The starting design was a 75-residue helical minibinder against a Catellatospora protein of peptidase inhibitor family I36.

Target sequence: MRLLHKGLLATGAMVAALLASPVAAQATGTPVCPSSDGTGCLYAWTWYNNEGYQCSWFNSDGNWGDDCPEGLSGGFRNQASSLENQSSHGNYARLYFHPSYTGAWACVGPGEYWNDLSVKRFNRGSGRDGYNYVIDNEIAGFKWSTSCG

Starting binder: LLEEIDAERKALEAEYVRLRREEGLPSGSPGSPDYEAFYRANGRPAGLSPEIREVIRRYEAAKARQRRLKRELRQ

A model of the two together, with the target as the first chain:
């Protein structure tokens, strides 16, 4: 096999196909907001004030436990400490205490930035598990909705 | 006790922001386009000073301790 024009490309092949297969370092599985200007997604961070690791979602996702960036054991479930709803379509993001859109919830309005989840609570879904719990490190998933209630 | 860990995290975060600014590092977070572009161009993670790495370590430990405590208090 010749690799002459593969100073940058391969197989064909290779190696880094080598080029394809092994760019393990940061390429694994991270959801990325697909829009070119970054709108239409929920953004969340593992630290307050949009610091730490970032994750974003274009679609509703009821299970954050297998999402987002390499280095977070167990994914983004129970990791968020700040978030921003960058929906340009007027949608609320309903943040759920349990996976599969269960448990108590809270709503982030369109365009809202919540820099500190330690002062926010799951204030919806009275009678459900997690009602009135502080949200910081407790979000298991989220759902887009046209209303909060 | 949970409030004490919150205060510790906020203090460490302020130190992190100060150190990144002093070292001229880009804003943004791991996973964001600007962050990934910077480190793709400049090498990762060799660009982080020992001081920043220690703050990150302490922050992540505090956050993990807080998550464990929350689980125990609710079981």
């Amino acid at each position: 096999m010749r690799l002459l024009h593969k100073g940058l490309l391969a197989t064909g092949a290779m190696v880094a196909a080598l080029l394809a297969s092994p760019v393990a370092a940061q390429a694994t599985g991270t959801p990325v907001c697909p829009s070119s200007d970054g709108t239409g997604c929920l953004y969340a961070w593992t630290w307050y004030n949009n610091e730490g690791y970032q994750c974003s979602w274009f679609n509703s996702d009821g299970n954050w436990g297998d999402d987002c960036p390499e280095g977070l054991s167990g994914g983004f479930r129970n990791q968020a400490s700040s978030l921003e709803n960058q929906s340009s379509h007027g949608n609320y993001a309903r943040l759920y205490f349990h996976p599969s859109y269960t448990g108590a919830w809270a709503c982030v309005g369109p365009g809202e930035y919540w820099n500190d989840l330690s002062v926010k609570r799951f204030n919806r879904g009275s009678g459900r598990d997690g009602y009135n719990y502080v949200i910081d490190n407790e979000i298991a998933g989220f759902k887009w909705s046209t209303s909060c209630g | 006790l949970l409030e004490e860990i919150d205060a510790e995290r906020k203090a460490l975060e302020a130190e992190y922001v100060r150190l990144r600014r002093e070292e001229g590092l880009p804003s943004g977070s791991p996973g964001s386009p600007d962050y990934e572009a910077f480190y793709r161009a400049n090498g990762r993670p060799a660009g982080l000073s020992p001081e920043i790495r220690e703050v990150i370590r302490r922050y992540e430990a505090a956050k993990a301790r807080q998550r464990r405590l929350k689980r125990e208090l609710r079981q």

All structures here were computed, and every outcome is a prediction from a modelled interface, not a measurement.

The binder's first and third helices lay around target Trp47 and Tyr48. Binder Tyr16, Ile56, Tyr59 and Glu60 met the tryptophan, Asp6, Arg9 and Lys10 met the tyrosine, and Glu13 touched both. The third helix continued past target Asp136, Asn137 and Glu138, while a binder loop reached target Gly52 and Gln54. Below, residues are the binder's unless assigned to the target, and the template is the best design at that point.

## Variant 1

R9I+Q66N+R74S was predicted to make the design bind far worse. Arg9 and Arg74 had formed salt bridges with target Asp136 and Glu138, and Gln66 had hydrogen-bonded to target Asn137. The variant could not be placed reliably. Removing positive charge opposite an acidic patch was a plausible cause, though no substitution was isolated.

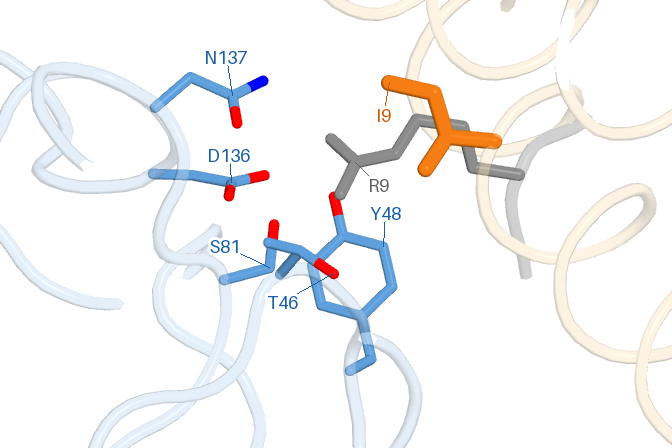
R9I near target Tyr48, Ser81 and Asp136, with the old side chain gray, the new one orange and target residues blue. In every panel, a dashed line is a polar contact in that particular model; the discussion ignores those that don't recur across predictions.

## Variant 2

Compared with the template, K10E+G31A+R74T showed a large loss of predicted affinity. Lys10 had paired with target Asp116 and Arg74 with target Glu138, whereas Gly31 had only grazed the target. No dependable pose emerged, perhaps because one ion pair became repulsive and the other was removed.

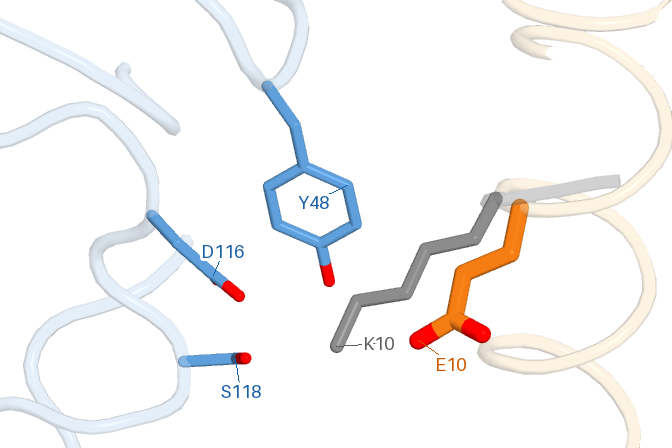
K10E beside target Tyr48, Asp116 and Ser118.

## Variant 3

The K10R+K63Y+R74Q variant, modelled with the target, was seemingly a much weaker binder. Lys63 had hydrogen-bonded to target Ser81 and Asn137 and to the backbone of target Thr46 and Gln79. A bulky tyrosine probably could not reproduce that network, but the charge of Arg74 went too, and the new pose was uncertain.

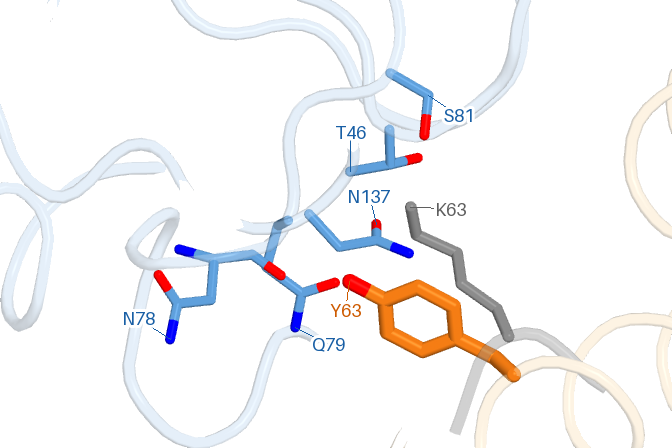
K63Y laid onto the template's pose, among target Thr46, Gln79, Ser81 and Asn137.

## Variant 4

E13V+Y16F+P30Y made the design bind better in the prediction, and it became the template. Val13 still touched target Trp47 and Tyr48 but gave up a hydrogen bond to the latter's backbone. Phe16 stayed against target Trp47 and also reached target Glu51. Tyr30 lay against target Gly52 and Tyr53, replacing proline's backbone bond to target Gln54.

As the binder shifted, Tyr59 gained a hydrogen bond to the backbone of target Thr46. More nonpolar contact around the target's aromatic rings may have helped, though the credit could not be divided.

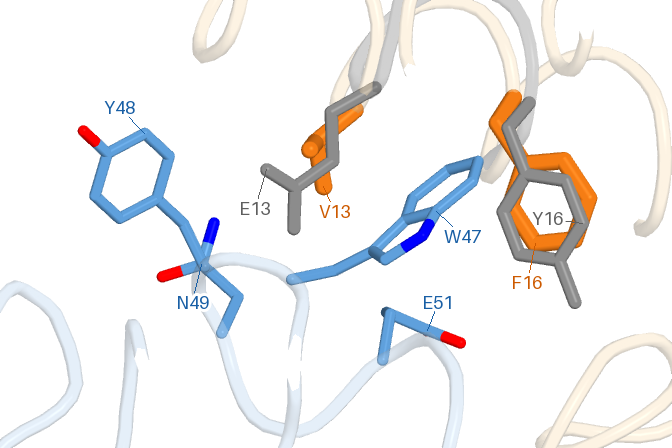
E13V+Y16F beside target Trp47, Tyr48 and Glu51.

## Variant 5

Against the new template, E36Q+E60K+R67K showed a steep drop in computed affinity. Glu60 had hydrogen-bonded to target Trp47, Arg67 had met target Asn78 and Asn137, and Glu36 had no lasting contact. The complex was too uncertain to interpret, but lysine cannot accept a hydrogen bond from an indole NH, which may have contributed.

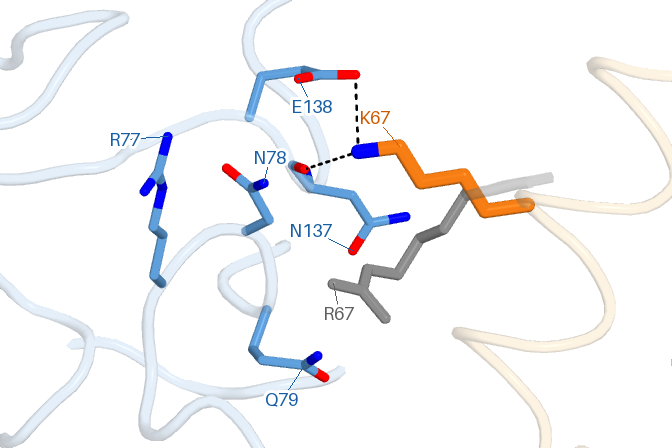
R67K near target Asn78, Asn137 and Glu138.

## Variant 6

Modelled in complex, F16Q+E60R+Q66R appeared to be a far weaker binder, and its placement was unreliable. Phe16 and Glu60 had both held target Trp47, and Gln66 had bonded to target Asn137. Depriving the tryptophan of both an aromatic neighbour and a hydrogen-bond acceptor was one likely cost.

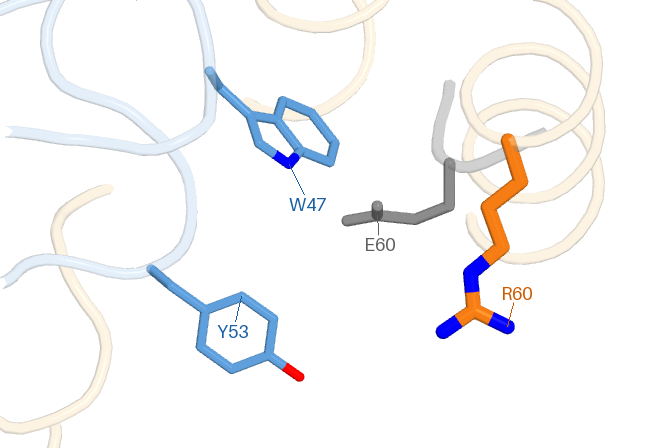
E60R laid onto the template's pose, beside target Trp47 and Tyr53.

## Variant 7

Y59F alone was predicted to make the design bind worse. The ring still rested on target Trp47, but without the hydroxyl the hydrogen bond to the backbone of target Thr46 disappeared. The binder moved, and Arg9 and Lys63 both lost bonds to target Ser81. The hydroxyl thus seemed to help align the neighbouring polar contacts.

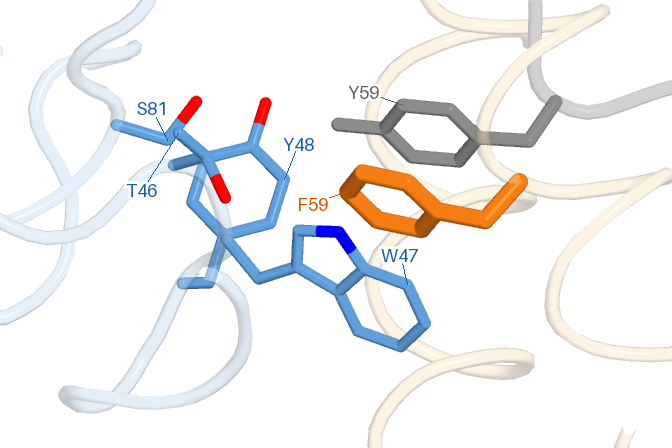
Y59F beside target Thr46, Trp47, Tyr48 and Ser81.

## Variant 8

Relative to the template, Y35H+E36Q+E60K showed a large loss of predicted affinity, with no trustworthy pose. Tyr35 and Glu36, on the second helix, had made no steady contact with the target. Suspicion therefore fell on losing the bond from Glu60 to target Trp47, although effects on the binder's fold remained possible.

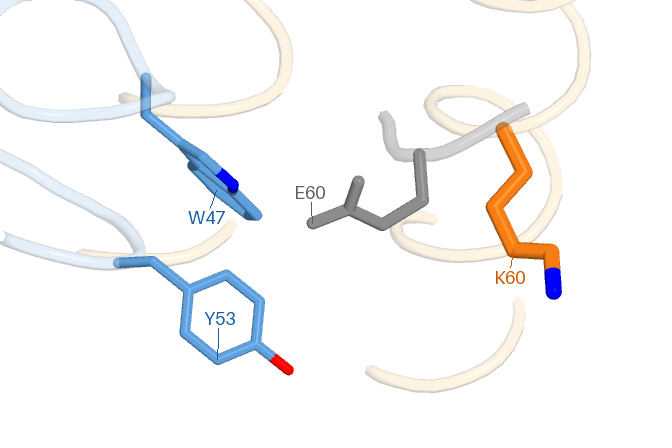
E60K laid onto the template's pose, near target Trp47 and Tyr53.

## Variant 9

The modelled D6V+Q66R+K70E variant was seemingly about as good a binder as the template, and was not kept. Val6 traded a hydrogen bond to target Tyr48 for packing and removed a negative charge near target Asp136. Arg66 paired with that aspartate instead of bonding to target Asn137. Glu70 touched target Val134 but lost lysine's bond to the backbone of target Asp136. Gains and losses may have cancelled.

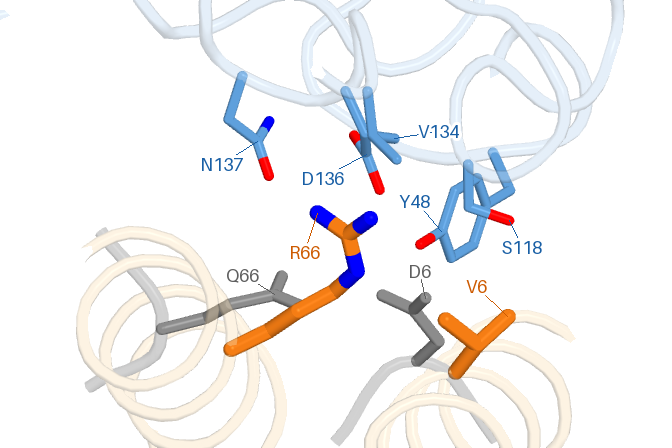
D6V+Q66R near target Tyr48, Ser118, Asp136 and Asn137.

## Variant 10

K10A+Y30Q+E60K made the computed binding far worse and left the pose in doubt. Lys10 had engaged target Tyr48, Asp116 and Ser118, and Tyr30 had covered target Gly52 and Tyr53. Either loss could have mattered, but a positive residue in place of Glu60 again accompanied a large decline.

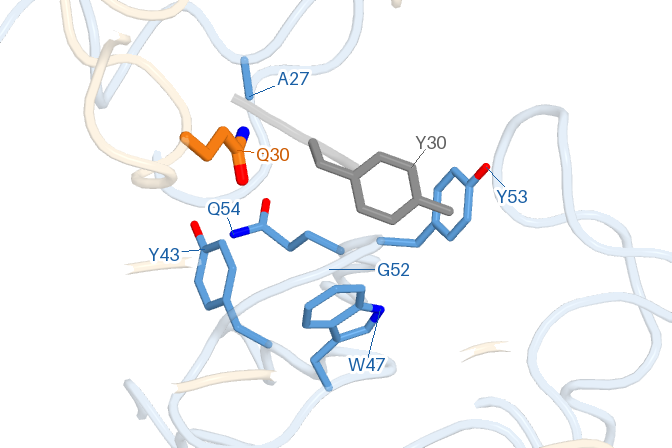
Y30Q laid onto the template's pose, near target Trp47, Gly52 and Tyr53.

## Variant 11

Compared with the template, the binder carrying K70R showed a gain in predicted affinity and was carried forward. Lys70, late in the third helix, had bonded to the backbone of target Asp136 and touched target Glu138. Arg70 lay against target Val134 and Asp136 and formed a salt bridge with the latter. Its broad guanidinium group probably suited this carboxylate better, though the pose also shifted, with Tyr59 now bonding to the backbone of target Tyr48.

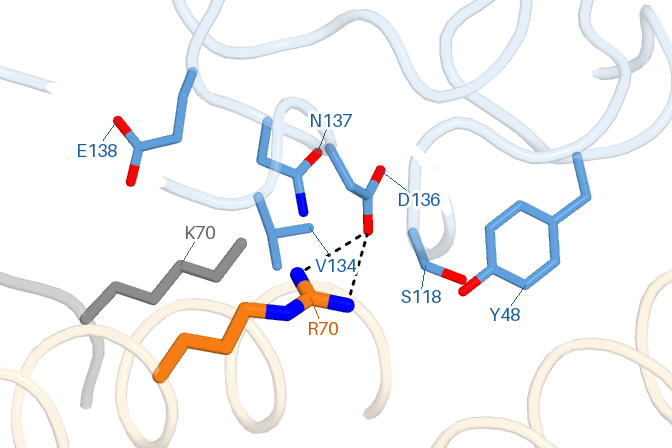
K70R beside target Val134, Asp136 and Glu138.

## Variant 12

Modelled with the target, V17R+S29A+Y30F was seemingly a stronger binder, and it became the template. Val17 had simply rested against target Glu51. Arg17 added a salt bridge to it and hydrogen bonds to target Asn50 and the backbone of target Asn49.

Ala29 gave up serine's bonds to the target backbone and leaned on target Gln54, while Phe30 kept tyrosine's contacts with target Trp47, Gly52 and Tyr53. The arginine's new polar network was the likeliest benefit, but it was not tested alone.

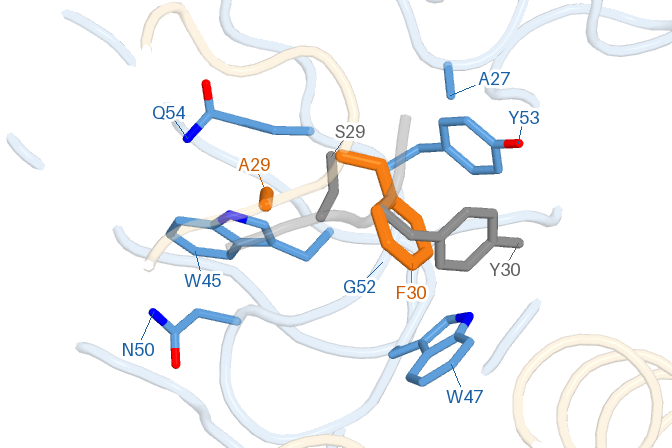
S29A+Y30F near target Trp47, Gly52, Tyr53 and Gln54.

## Variant 13

G31P+E36Y+Q66N was predicted to make the design bind much worse. Pro31 only brushed target Tyr53, Tyr36 made no stable contact, and Asn66 actually gained a hydrogen bond to target Asn137, while Arg67 lost its bond to that residue's backbone. These contacts did not explain so large a decline. Proline may have restricted a loop that needed glycine's flexibility.

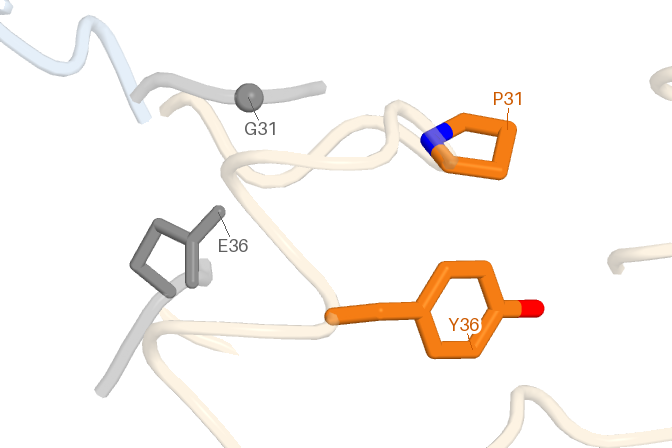
G31P+E36Y, with the old binder laid onto the new pose and no target residue close enough to draw.

## Variant 14

Against the template, D6L+F16R+G31F showed a large loss of computed affinity. Leu6 touched target Tyr48 and Ser118 without aspartate's hydrogen bonds, and Phe31 found no steady partner. Arg16 stayed on target Trp47 and paired with target Glu51, but Arg20 lost its own salt bridge to that glutamate and Arg17 lost part of its network. The added arginine may have competed for an already occupied partner.

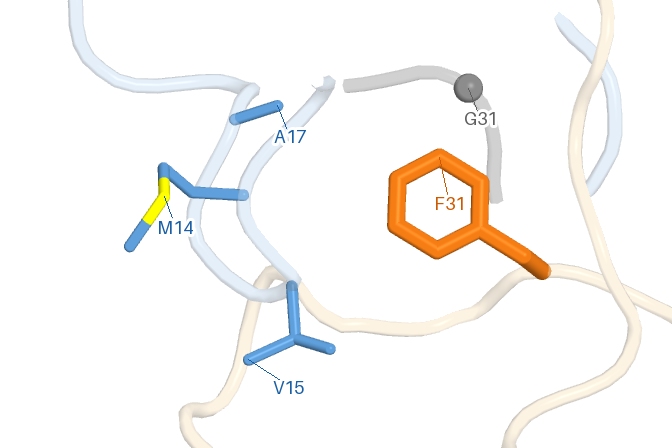
G31F, with the old binder laid onto the new pose, near target Met14, Val15 and Ala17.

## Variant 15

The F30Q+Y59W+K63Q variant appeared in modelling to be a far weaker binder, with no reliable placement. Phe30 and Tyr59 had both lain against target Trp47, and Lys63 had bonded to target Thr46, Gln79, Ser81 and Asn137. Lost nonpolar surface, an oversized ring or a shorter, uncharged donor could each have disturbed this central region.

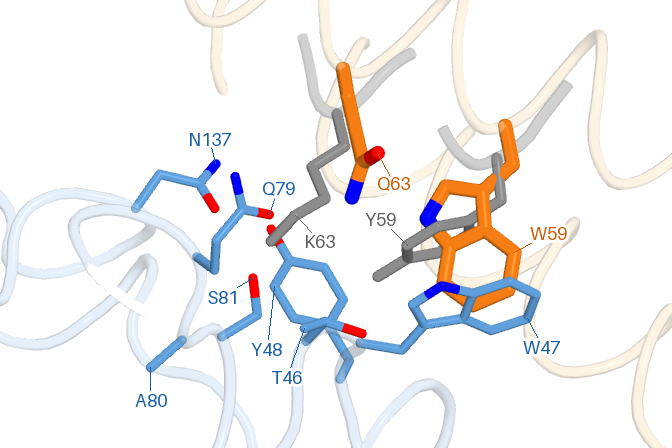
Y59W+K63Q laid onto the template's pose, among target Thr46, Trp47, Ser81 and Asn137.

## Variant 16

F30L left predicted binding about the same and was not adopted. Leucine kept contact with target Tyr53 but not with target Trp47 or Gly52, and in the shifted pose Lys10 lost its salt bridge to target Asp116. The contacts did not show why this cost so little, but an aromatic ring seemed dispensable at position 30.

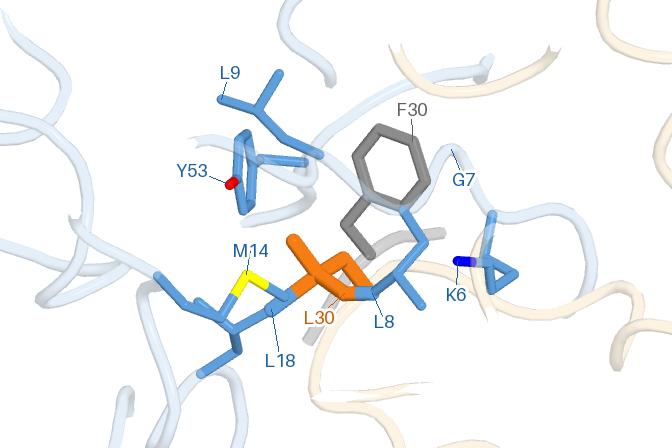
F30L, with the old binder laid onto the new pose, near target Leu8, Met14, Leu18 and Tyr53.

## Variant 17

Compared with the template, R17N+F30Y+R44L showed a sharp fall in predicted affinity. The short Asn17 scarcely reached target Glu51 and lost arginine's bonds to target Asn49 and Asn50. Tyr30 kept the ring contacts but not the backbone bond to target Gly52, and position 44 had no steady contact before or after. Since earlier templates had carried Tyr30, losing Arg17 was the more probable cause.

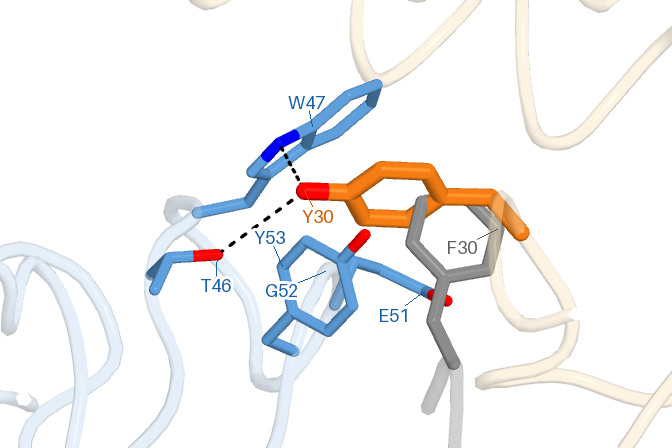
F30Y, with the old binder laid onto the new pose, beside target Trp47, Gly52 and Tyr53.

## Variant 18

Modelled in complex, F30K was seemingly a weaker binder. Lysine left the patch formed by target Trp47, Gly52 and Tyr53 and lay instead against target Tyr43, Trp45, Glu84 and Gln86. Given that leucine had been tolerated, the original patch appeared to prefer a hydrophobic side chain, and the new contacts apparently did not compensate.

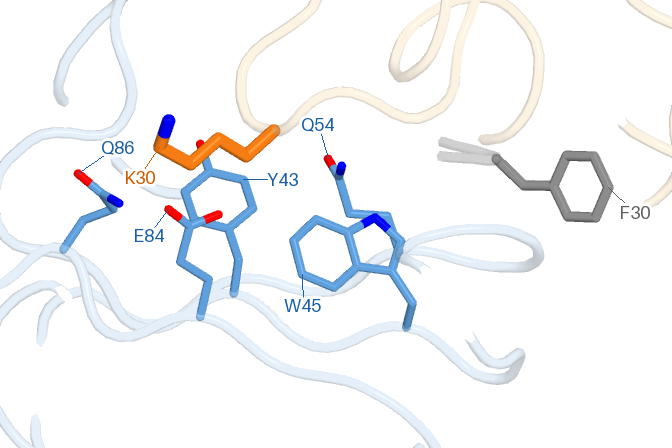
F30K, with the old binder laid onto the new pose, near target Tyr43, Trp45, Glu84 and Gln86.

## Variant 19

F16L+R17M+E36N was predicted to make the design bind far worse. Leu16 held target Trp47 but no longer reached target Glu51. Met17 touched that glutamate without arginine's salt bridge or hydrogen bonds, and Asn36 merely grazed target Glu70. Phe30 also lost its backbone bond to target Gly52. Together these suggested a looser hold on the target loop around Glu51.

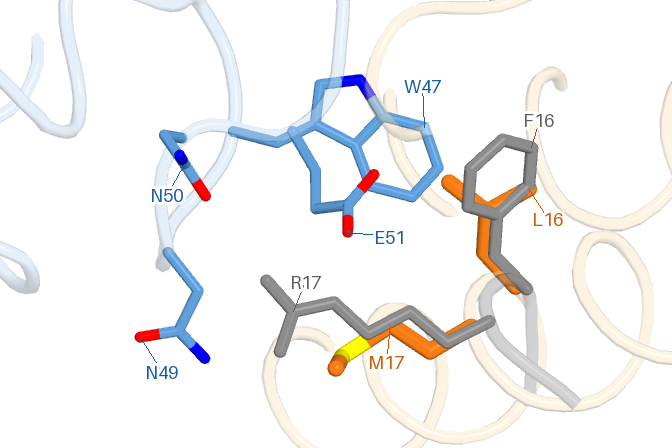
F16L+R17M beside target Trp47, Asn49, Asn50 and Glu51.

## The resulting design

The best design was variant 12, which carried E13V+Y16F+V17R+S29A+P30F+K70R relative to the start and was predicted to bind far better, with a confidently modelled interface.

Final binder: LLEEIDAERKALVAEFRRLRREEGLPSGAFGSPDYEAFYRANGRPAGLSPEIREVIRRYEAAKARQRRLRRELRQ

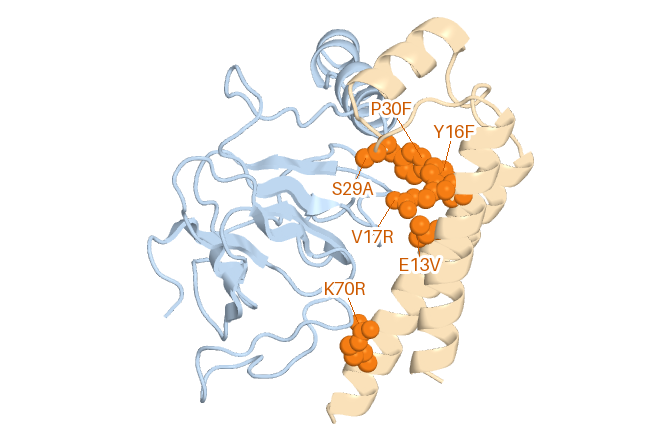
The final complex, with the target pale blue, the binder pale orange and side chains that differ from the start as orange spheres.

## What the target wants

The predictions favored enclosing target Trp47 with Phe16, Phe30, Ile56 and Tyr59, with Glu60 accepting its hydrogen bond. Single substitutions supported keeping the hydroxyl of Tyr59 and a hydrophobic residue at position 30, whether phenylalanine or leucine. Beside this core, Asp6, Arg9 and Lys10 held target Tyr48, and Lys63 donated hydrogen bonds around target Ser81 and Asn137.

Around these, the predictions favored long, positive side chains facing the target's acids: Arg17 and Arg20 at target Glu51, Lys10 at target Asp116, Arg9 and Arg70 at target Asp136, and Arg67 and Arg74 at target Glu138. Only Arg70 was tested alone, and even there glutamate was tolerated alongside D6V+Q66R, perhaps because Arg66 supplied the charge.

The clearest things to avoid were phenylalanine at binder position 59 and lysine at 30. On the weaker evidence of combined substitutions, the predictions also disfavored positive charge at 60, a nonaromatic residue at 16, and replacing Arg9, Arg17, Gly31, Lys63 or Arg74.